# A nanobody against a Bacillaceae tyrosine-protein phosphatase

This site on a Bacillaceae tyrosine-protein phosphatase poses a mixed chemical problem. Leucine, tyrosine and tryptophan side chains offer greasy surface, but they lie among aspartates and exposed loop backbone. A binder has to cover the former while replacing the hydrogen bonds that the latter make with water.

Target sequence: MIDLHSHILPGIDDGAGTIQDSIEMARAAQVNGIHTVVATPHHKNGAWDNSGQDIPHLVDYVNESLKSARIDVKVLPGQENRINGELVNDLKKGISIGLNHSRYVFVEFSSAQVPRYAKQLLFELQVEGYVPVIVHPERTKAFREEPDLLHEFVKNGALTQVTAHCFTGKVHKSIKQFAEDMVIHNLTHVVSTDAHNIDMRPFDLRESYDYIDHQLGSECVDTFLENAERIIENRDPLLDEPLKIKNKKKFLGLF

Starting nanobody: QVQLVESGGGLVQAGGSLRLSCAASGSISLILNMGWYRQAPGKQREVVATSSRSGSTSYADSVKGRFTISRDNDKNTVDLQMNNLKPEDTADYYCRAAIISRRDGAGGYWGQGTQVTVSS

Predicted structure:
């Protein structure tokens, strides 16, 4: 398996603190059946700035350390970009980077809202040849309250990544339900862990796929497995027609 | 052991200037991102300015045009020139660097901080 979303690099964000933490996380990923992990440290989220010019150096260091520890996991460079007005220019300068230097760019929204400039920014990204991948939209209240906004982004060429922990962990019922609705309405294209440690936010990708296979459909898992590979290889993803999630507030009638 | 040491904090009147300096020392193989972070009383720590190894800079919106980060890779130093200081710039300022050290390991290293107080 390939995990596209992790905080495995030592000491540059709220993930791994030391190289030993990175090694322990990679060992846990291997036990989970993950052979490839994309490192996606936080960038421009108000707490952390991690330039795409620096990330590959730490990725190389981690990979050499994993080889020395005889851990059969490969780490690839990537980045988790908080949405900001500089993103297009930063990609051109290499300050921001896509997953494995591909055209696929992780874009994070706040937990509360989608900025008014988001539609124009995601359009400009695509004009420049990038593909925006909205990470964990299930954590953004604005998307849960107005699912048609997420559908519009997907219909206009954005991909999404849903967090594995929604299926395996203790998350709020509304977040879990929204994540499941995204899967069955073709509003998500990959599932990834967003792993930060071995305890509270671990690599739980196998368990998430087992849940989806049993509860939502095995064809979804096949799509997510294939798309993770295609993304790191800069190939086109498998896409189905996005469907609208019915807003329960609009359909709570006289029943 | 790898250490980051800040200097240049203090009390200044609004509209004034300060220069913060940070020096990295110890067993250092490579220094990647270096930067300045701040924490005001009762608030979360926030990024102020950063410089990549290649000299690409980034600034918080609240300090753009007033603060300038500069880096000397030969001396392993990063400086923050703070101009037109405002009372809301009052905080503890921390140097941070992502460092690869063969002796101490790869990771994020923090200075102990230097206090900046801007009086109105």
């Amino acid at each position: 398996m390939i995990d596209l979303h992790s905080h495995i690099l030592p000491g540059i964000d709220d993930g791994a603190g030391t190289i030993q933490d990175s090694i322990e996380m990679a060992r846990a990923a291997q036990v989970n059946g993950i052979h490839t992990v994309v490192a996606t440290p936080h960038h421009k989220n108000g707490a952390w700035d991690n330039s795409g010019q620096d990330i590959p150096h730490l990725v190389d260091y981690v990979n050499e350390s994993l080889k020395s520890a005889r851990i059969d996991v490969k780490v690839l460079p990537g980045q988790e970009n908080r949405i900001n007005g500089e993103l297009v220019n930063d990609l051109k300068k290499g300050i921001s980077i896509g997953l494995n230097h591909s055209r696929y760019v992780f874009v994070e929204f706040s937990s509360a809202q989608v900025p008014r400039y988001a539609k124009q920014l995601l359009f400009e990204l695509q004009v420049e040849g990038y593909v925006p991948v909205i990470v964990h939209p299930e954590r953004t209240k604005a998307f849960r309250e107005e699912p048609d906004l997420l559908h519009e982004f997907v219909k206009n060429g954005a991909l999404t990544q849903v967090t594995a922990h929604c299926f395996t962990g203790k998350v709020h019922k509304s977040i879990k339900q929204f994540a499941e609705d995204m899967v069955i309405h073709n509003l998500t294209h990959v599932v990834s862990t967003d792993a930060h440690n071995i305890d509270m936010r671990p690599f739980d990708l196998r368990e998430s796929y087992d849940y989806i296979d049993h509860q939502l459909g095995s064809e979804c898992v096949d799509t997510f497995l294939e798309n993770a590979e295609r993304i790191i290889e800069n190939r086109d993803p498998l896409l189905d027609e996005p469907l609208k999630i019915k807003n329960k507030k609009k359909f709570l009638g006289l029943f | 052991q790898v250490q980051l040491v800040e200097s240049g904090g203090g009390l200044v009147q609004a509209g004034g200037s300060l220069r913060l300096s940070c020096a990295a020392s110890g067993s250092i193989s490579l220094i990647l991102n270096m930067g300045w972070y701040r924490q005001a009383p009762g608030k979360q720590r926030e990024v102020v300015a950063t410089s990549s190894r290649s000299g690409s800079t980034s600034y918080a919106d609240s300090v753009k045009g007033r603060f300038t980060i500069s880096r000397d890779n030969d001396k392993n130093t990063v400086d923050l020139q703070m101009n037109n200081l405002k009372p809301e710039d009052t905080a503890d300022y921390y140097c941070r660097a992502a460092i690869i050290s063969r002796r101490d390991g790869a990771g994020g290293y923090w200075g102990q901080g230097t206090q900046v107080t801007v009086s109105s």

Numbering is sequential along each chain and follows no antibody scheme. All structures and binding effects here are computed, and only experiments could confirm them. Each variant is made from, and compared with, the working design, meaning the best one so far.

## The Asp49 loop and the Gly11 region

The first variant changes threonine 50 to asparagine in CDR2 and alanine 106 to isoleucine in CDR3. Thr50 hydrogen-bonds to and packs against target Asp49, while Ala106 rests on target Tyr61 and shares a backbone hydrogen bond with target Ile19. The modelled interface deteriorates sharply. Both new residues keep the packing but lose the hydrogen bond, and either loss could be responsible.

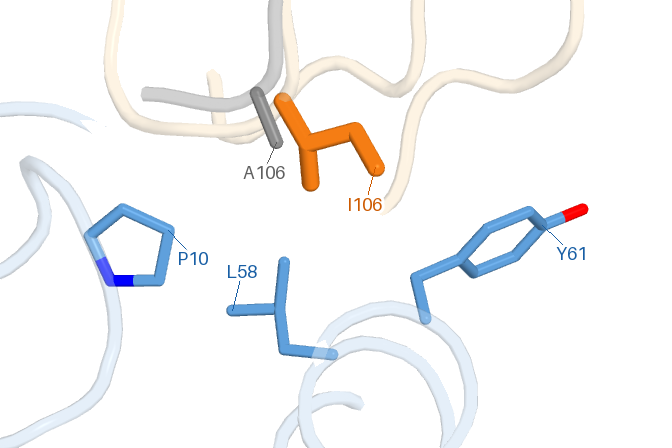
Alanine 106 to isoleucine beside target Pro10, Leu58 and Tyr61, with the old side chain gray, the new one orange and the target's residues blue. Only one of the repeated predictions is pictured each time, with dashes for its possible hydrogen bonds; the description keeps to bonds found in a majority of the models.

Next comes glycine 108 to proline, at a CDR3 position whose backbone hydrogen-bonds to that of target Gly11. The variant is predicted to bind far worse, and no reliable pose emerges. Proline has no amide hydrogen and restricts the backbone, so it probably disrupts this close approach between the chains.

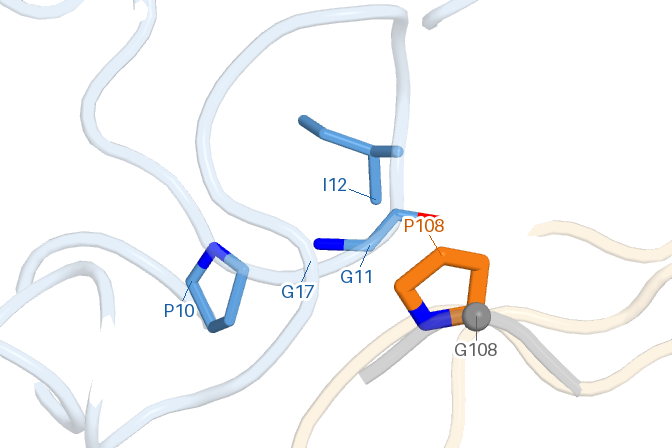
Glycine 108 to proline, overlaid on the earlier pose near target Pro10, Gly11, Ile12 and Gly17.

## The helical face and its neighbouring loop

Leucine 32 to asparagine, in CDR1, is paired with serine 52 to arginine, in CDR2. Leu32 lies against Asp54, His57 and Leu58 of the target helix, and Ser52 hydrogen-bonds to target Gln53. Predicted binding falls steeply, with no dependable placement of the nanobody. Losing a greasy contact and crowding a small site are both plausible causes.

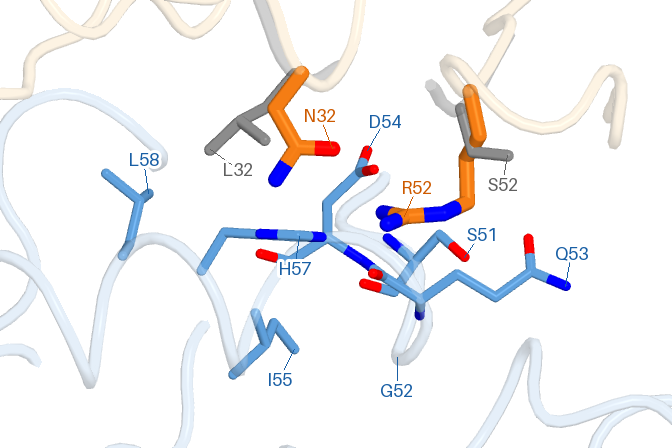
Leucine 32 to asparagine and serine 52 to arginine, overlaid on the earlier pose near target Gln53, Asp54, His57 and Leu58.

Another variant combines serine 58 to threonine in CDR2 with isoleucine 100 to valine in CDR3. Ser58 hydrogen-bonds to target Asp49, and Ile100 covers target Leu58 and Tyr61. The modelled interface deteriorates. Thr58 keeps the bond and adds packing on target Lys44 and Ile95, but the shorter Val100 reaches only Tyr61, and binder Arg96 and Trp110 lose their packing on target Trp48. The lost hydrophobic contact may outweigh the gains.

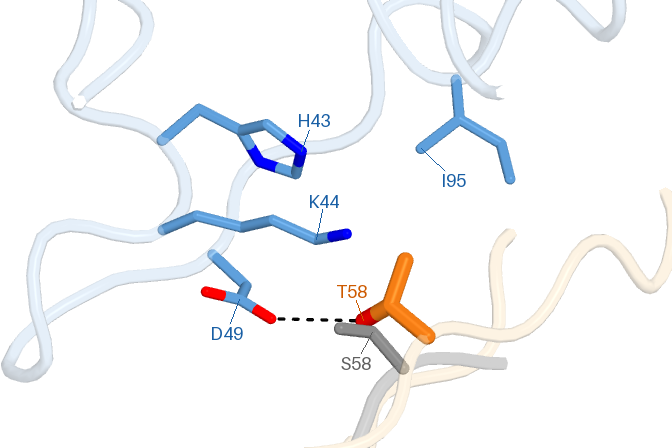
Serine 58 to threonine beside target His43, Lys44, Asp49 and Ile95.

Asparagine 33 to aspartate, in CDR1, comes with serine 52 to isoleucine. Asn33 hydrogen-bonds to the backbone of target Asp49 and, through its own backbone, to target Asp54; Ser52 bonds to target Gln53. This variant is predicted to bind much worse and has no trustworthy pose. Asp33 would bring negative charge between two aspartates, while Ile52 adds bulk and removes a hydroxyl, so either could be at fault.

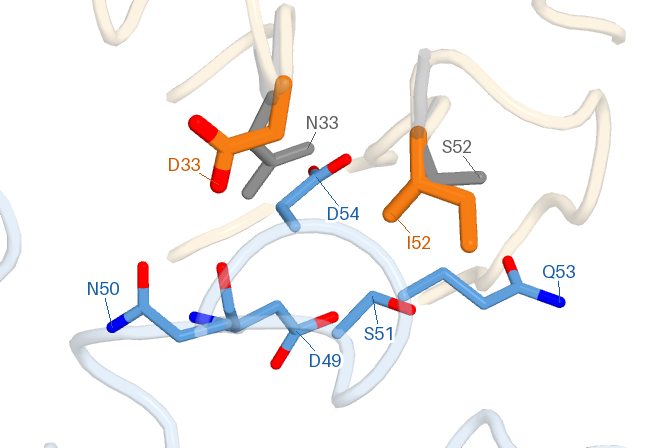
Asparagine 33 to aspartate and serine 52 to isoleucine, overlaid on the earlier pose near target Asp49, Gln53 and Asp54.

## CDR3 between Gly11 and Tyr61

Arginine 96 to glutamate is tested with serine 101 to alanine. Arg96 hydrogen-bonds to the backbone of target Gly11 and Ile12 and packs on target Ile12 and Trp48, whereas Ser101 only grazes target Tyr61. The modelled interface deteriorates greatly. Glu96 merely brushes Gly11, and Ala101 holds no consistent contact. Binder residues 32, 33 and 47 also lose interactions, despite a couple of gains elsewhere. The charge reversal is the likelier cause, since glutamate cannot donate hydrogen bonds to backbone carbonyls.

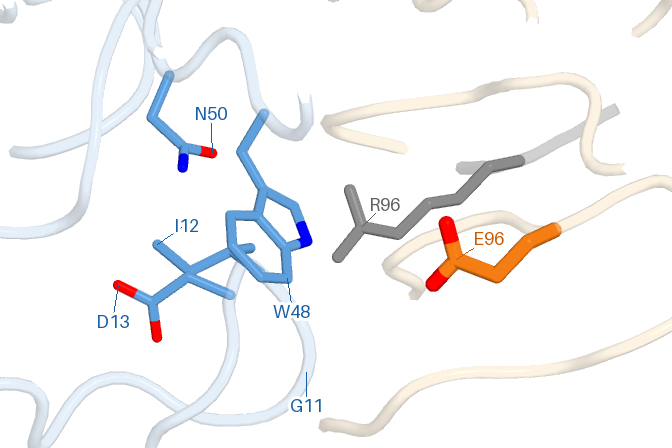
Arginine 96 to glutamate beside target Gly11, Ile12, Asp13 and Trp48.

Isoleucine 100 to tryptophan, alone, alters the side chain lying on target Leu58 and Tyr61. Binding is predicted to be far worse, and the pose becomes uncertain. The rigid indole is probably too large for this spot on the helix.

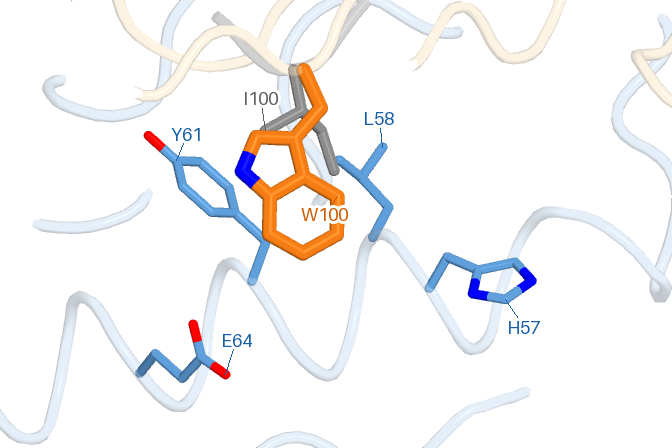
Isoleucine 100 to tryptophan beside target His57, Leu58, Tyr61 and Glu64.

Serine 58 to threonine returns, now with glycine 107 to alanine. Ser58 bonds to target Asp49, and Gly107 lightly touches target Pro10, Gly11 and Gly17. The modelled interface improves, and both mutations enter the working design. Thr58 keeps the bond and packs on target Lys44, while Ala107 meets target Thr18. Binder Ala106 gains packing on target Pro10 and a backbone hydrogen bond to Tyr61, though binder Leu30 leaves target His57. The two added methyl groups may tighten the fit, but their contributions cannot be separated.

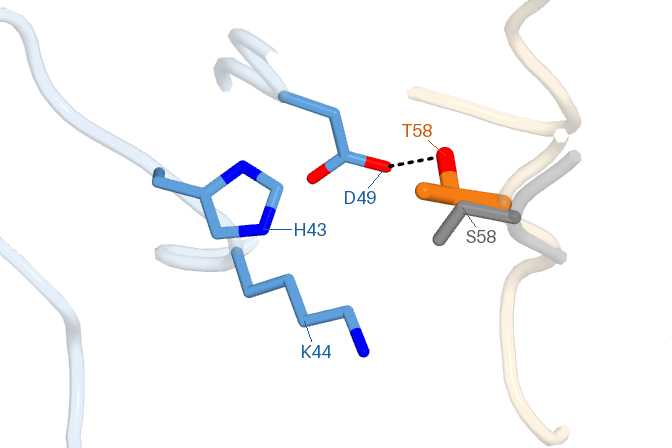
Serine 58 to threonine beside target His43, Lys44 and Asp49.

## CDR2 from Asp49 to Asp54

Serine 52 to arginine is now combined with glycine 105 to glutamate in CDR3. Ser52 sits by target Gln53, and Gly105 skims target Ile19 and Tyr61. The variant is predicted to bind far worse and finds no convincing pose. Every larger residue tried at position 52 has accompanied a steep decline, which suggests limited room, although a second mutation was always present.

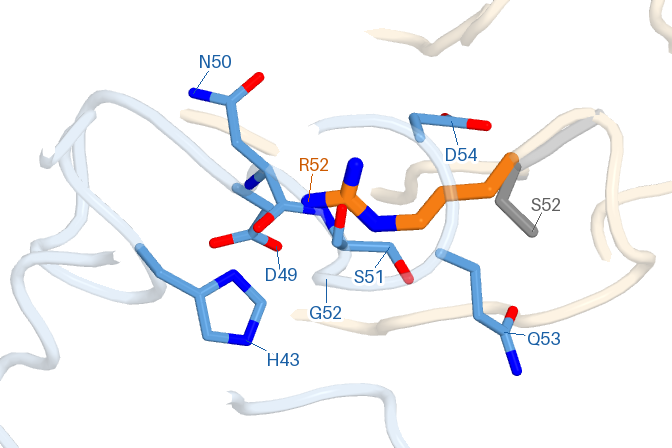
Serine 52 to arginine, overlaid on the earlier pose near target Asp49, Ser51, Gln53 and Asp54.

Serine 56 to tyrosine replaces a residue that hydrogen-bonds to target Gln53 and packs on target Ile95. Predicted binding is essentially unchanged, and the working design keeps serine. Tyr56 retains the packing but not the bond. Binder Asn33 and Arg53 lose backbone bonds to target Asp54, while binder Gly108 gains one with target Gly17. The position seems to have room for a ring without profiting from it.

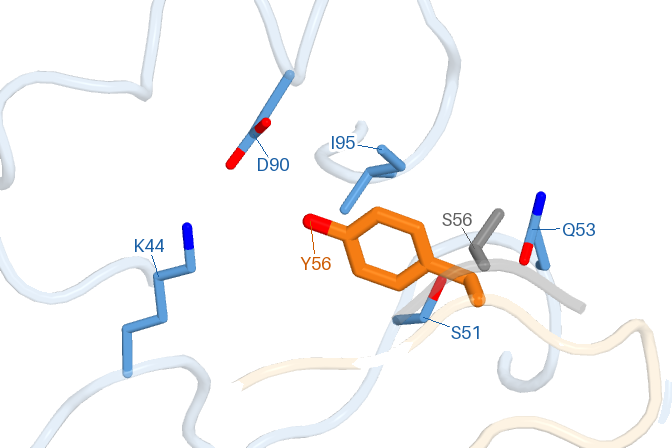
Serine 56 to tyrosine beside target Ser51, Gln53, Asp90 and Ile95.

Threonine 50 to lysine and threonine 58 to arginine change two neighbours of target Asp49. Thr50 packs against it, and Thr58 hydrogen-bonds to it while touching target Lys44. The modelled interface deteriorates severely, leaving no credible pose. Positive charges might seem to suit an aspartate, but these long chains may not fit, and Lys44 could repel them.

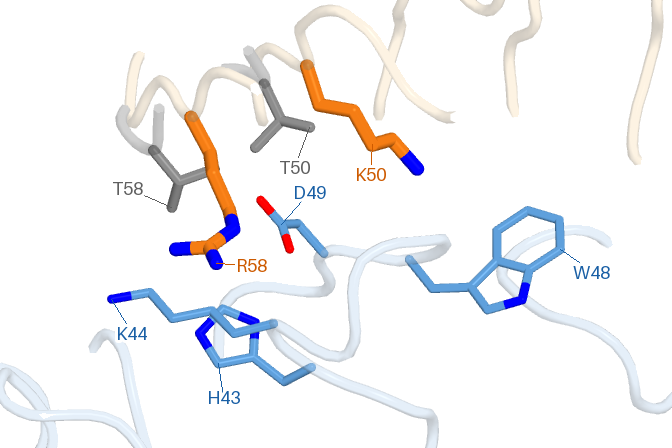
Threonine 50 to lysine and threonine 58 to arginine beside target His43, Lys44, Trp48 and Asp49.

Arginine 53 to asparagine is paired with alanine 106 to tyrosine. The Arg53 backbone bonds to target Asp54. Ala106 nestles against target Pro10 and Tyr61, with backbone bonds to Ile19 and Tyr61. Much worse binding is predicted, without a settled pose. Tyrosine may overfill alanine's niche, though removing a positive charge near Asp54 could also matter.

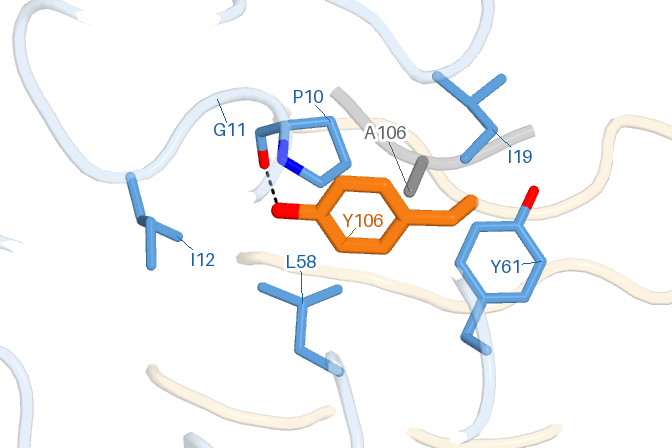
Alanine 106 to tyrosine beside target Pro10, Ile19, Leu58 and Tyr61.

## The helix from Asp54 to Leu58

Leucine 32 to phenylalanine changes a side chain that, in the working design, packs only on target Leu58. This variant is predicted to bind better and becomes the working design. Phe32 covers both His57 and Leu58, probably because a flat ring spans more of the helix. Binder Tyr37 now packs on target Trp48, binder Thr58 packs on target Asp49, and binder Gly108 bonds to the target Gly17 backbone. Binder Ser52 gives up its bond to Gln53.

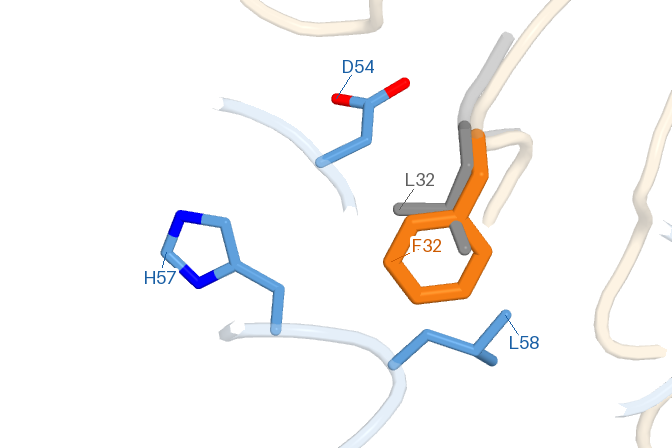
Leucine 32 to phenylalanine beside target Asp54, His57 and Leu58.

Serine 52 to glycine comes with serine 56 to threonine. Ser52 now only brushes target Ser51, Gln53 and Asp54, while Ser56 hydrogen-bonds to Ser51 and Gln53 and packs on Ile95. The modelled interface improves, and both mutations are carried forward. Gly52 just grazes Asp54, and Thr56 packs on Ser51 and keeps the Gln53 bond. Binder Ser54 trades its bond to Gln53 for backbone and side-chain bonds to Asp54, and binder Val47 reaches target Trp48. Glycine may let CDR2 settle differently, but neither mutation is tested alone.

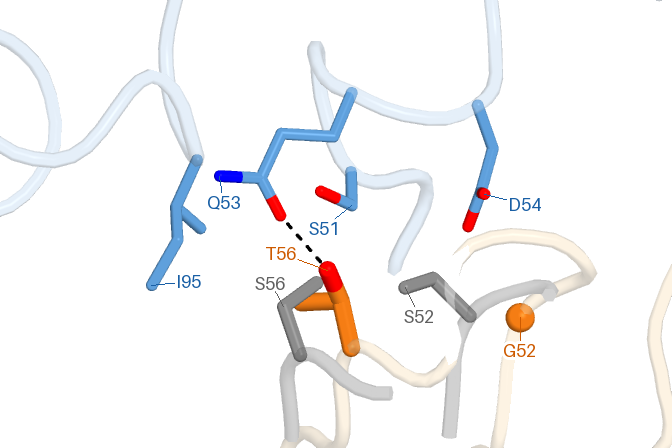
Serine 52 to glycine and serine 56 to threonine beside target Ser51, Gln53, Asp54 and Ile95.

Phenylalanine 32 to tryptophan is combined with threonine 56 to arginine. Phe32 covers target His57 and Leu58, and Thr56 touches target Ser51 and bonds to Gln53. Predicted binding drops substantially. Trp32 keeps both helix contacts, Arg56 packs only on target Ile95, and binder Val47 leaves Trp48. Tyr56 also lacked the Gln53 bond, at no net cost, so these contacts do not fully explain the decline.

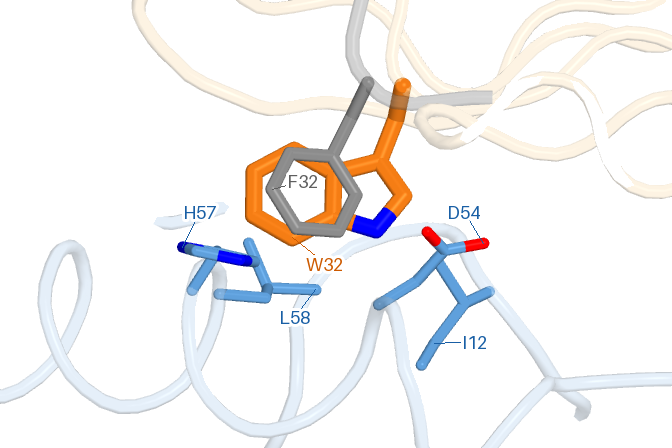
Phenylalanine 32 to tryptophan beside target Ile12, Asp54, His57 and Leu58.

## CDR3 against Pro10 and Tyr61

Isoleucine 100 to glycine and alanine 106 to serine alter two residues that pack on target Tyr61. Ala106 also touches target Pro10 and makes its two backbone bonds. The modelled interface deteriorates drastically, and no pose can be trusted. Glycine removes a hydrophobic side chain and serine puts a hydroxyl in a largely nonpolar niche; either could loosen the loop.

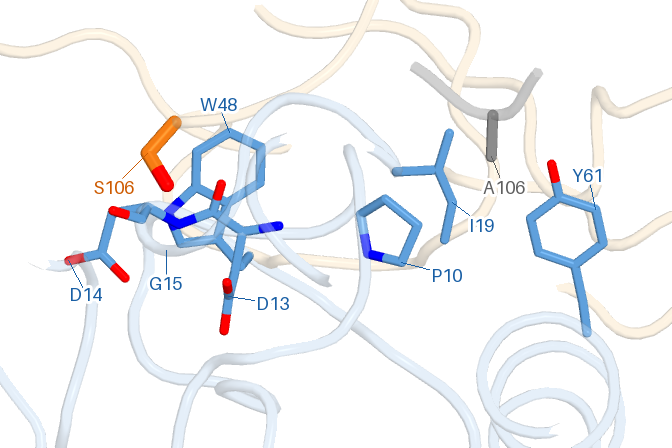
Alanine 106 to serine, overlaid on the earlier pose near target Pro10, Ile19, Trp48 and Tyr61.

Alanine 98 to asparagine changes a residue in only faint contact with target Pro10, Gly11 and Ile12. The variant is predicted to bind far worse. Yet Asn98 hydrogen-bonds to the backbone of Pro10 and Gly11 and packs on Ile12, and binder Thr56 gains contact with target Ile95. The contacts do not explain this result, though burying an amide may cost more than its bonds repay.

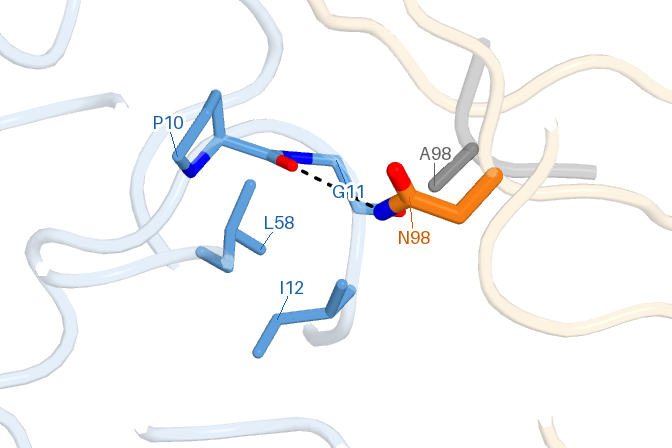
Alanine 98 to asparagine beside target Pro10, Gly11, Ile12 and Leu58.

## What the target asks of a binder

The best design carries leucine 32 to phenylalanine, serine 52 to glycine, serine 56 to threonine, serine 58 to threonine and glycine 107 to alanine. It is predicted to bind far better than the starting nanobody, and its interface is modelled with confidence.

Final nanobody: QVQLVESGGGLVQAGGSLRLSCAASGSISLIFNMGWYRQAPGKQREVVATSGRSGTTTYADSVKGRFTISRDNDKNTVDLQMNNLKPEDTADYYCRAAIISRRDGAAGYWGQGTQVTVSS

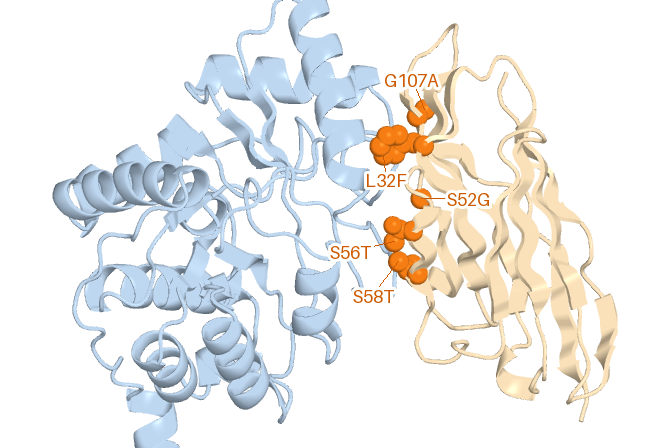
The whole final complex, with the target pale blue, the binder pale orange and side chains that differ from the start as orange spheres.

The predictions favor well-sized hydrophobic side chains on the target helix: Phe32 over His57 and Leu58, and Ile100 on Tyr61. Target Trp48 is covered by binder Tyr37, Val47, Arg96 and Trp110, and Arg96 also bonds to the target Gly11 backbone.

In CDR3 they favor small residues, with Ala98 left in place and Ala106, Ala107 and Gly108 lying close along target Pro10 and Gly17 to Ile19. In CDR2 they favor Gly52 and short hydroxyl side chains, with Ser54 bonding to target Asp54, Thr56 to Gln53 and Thr58 to Asp49. Binder Lys64 sits near the like charge of target Lys44, a possible weakness that remains untested.

The clearest predicted liabilities, each seen alone, are proline at binder position 108, tryptophan at 100 and asparagine at 98. Paired mutations argue more tentatively against acids at 33 and 96, long basic chains at 50, 56 and 58, and added bulk at 52 and 106.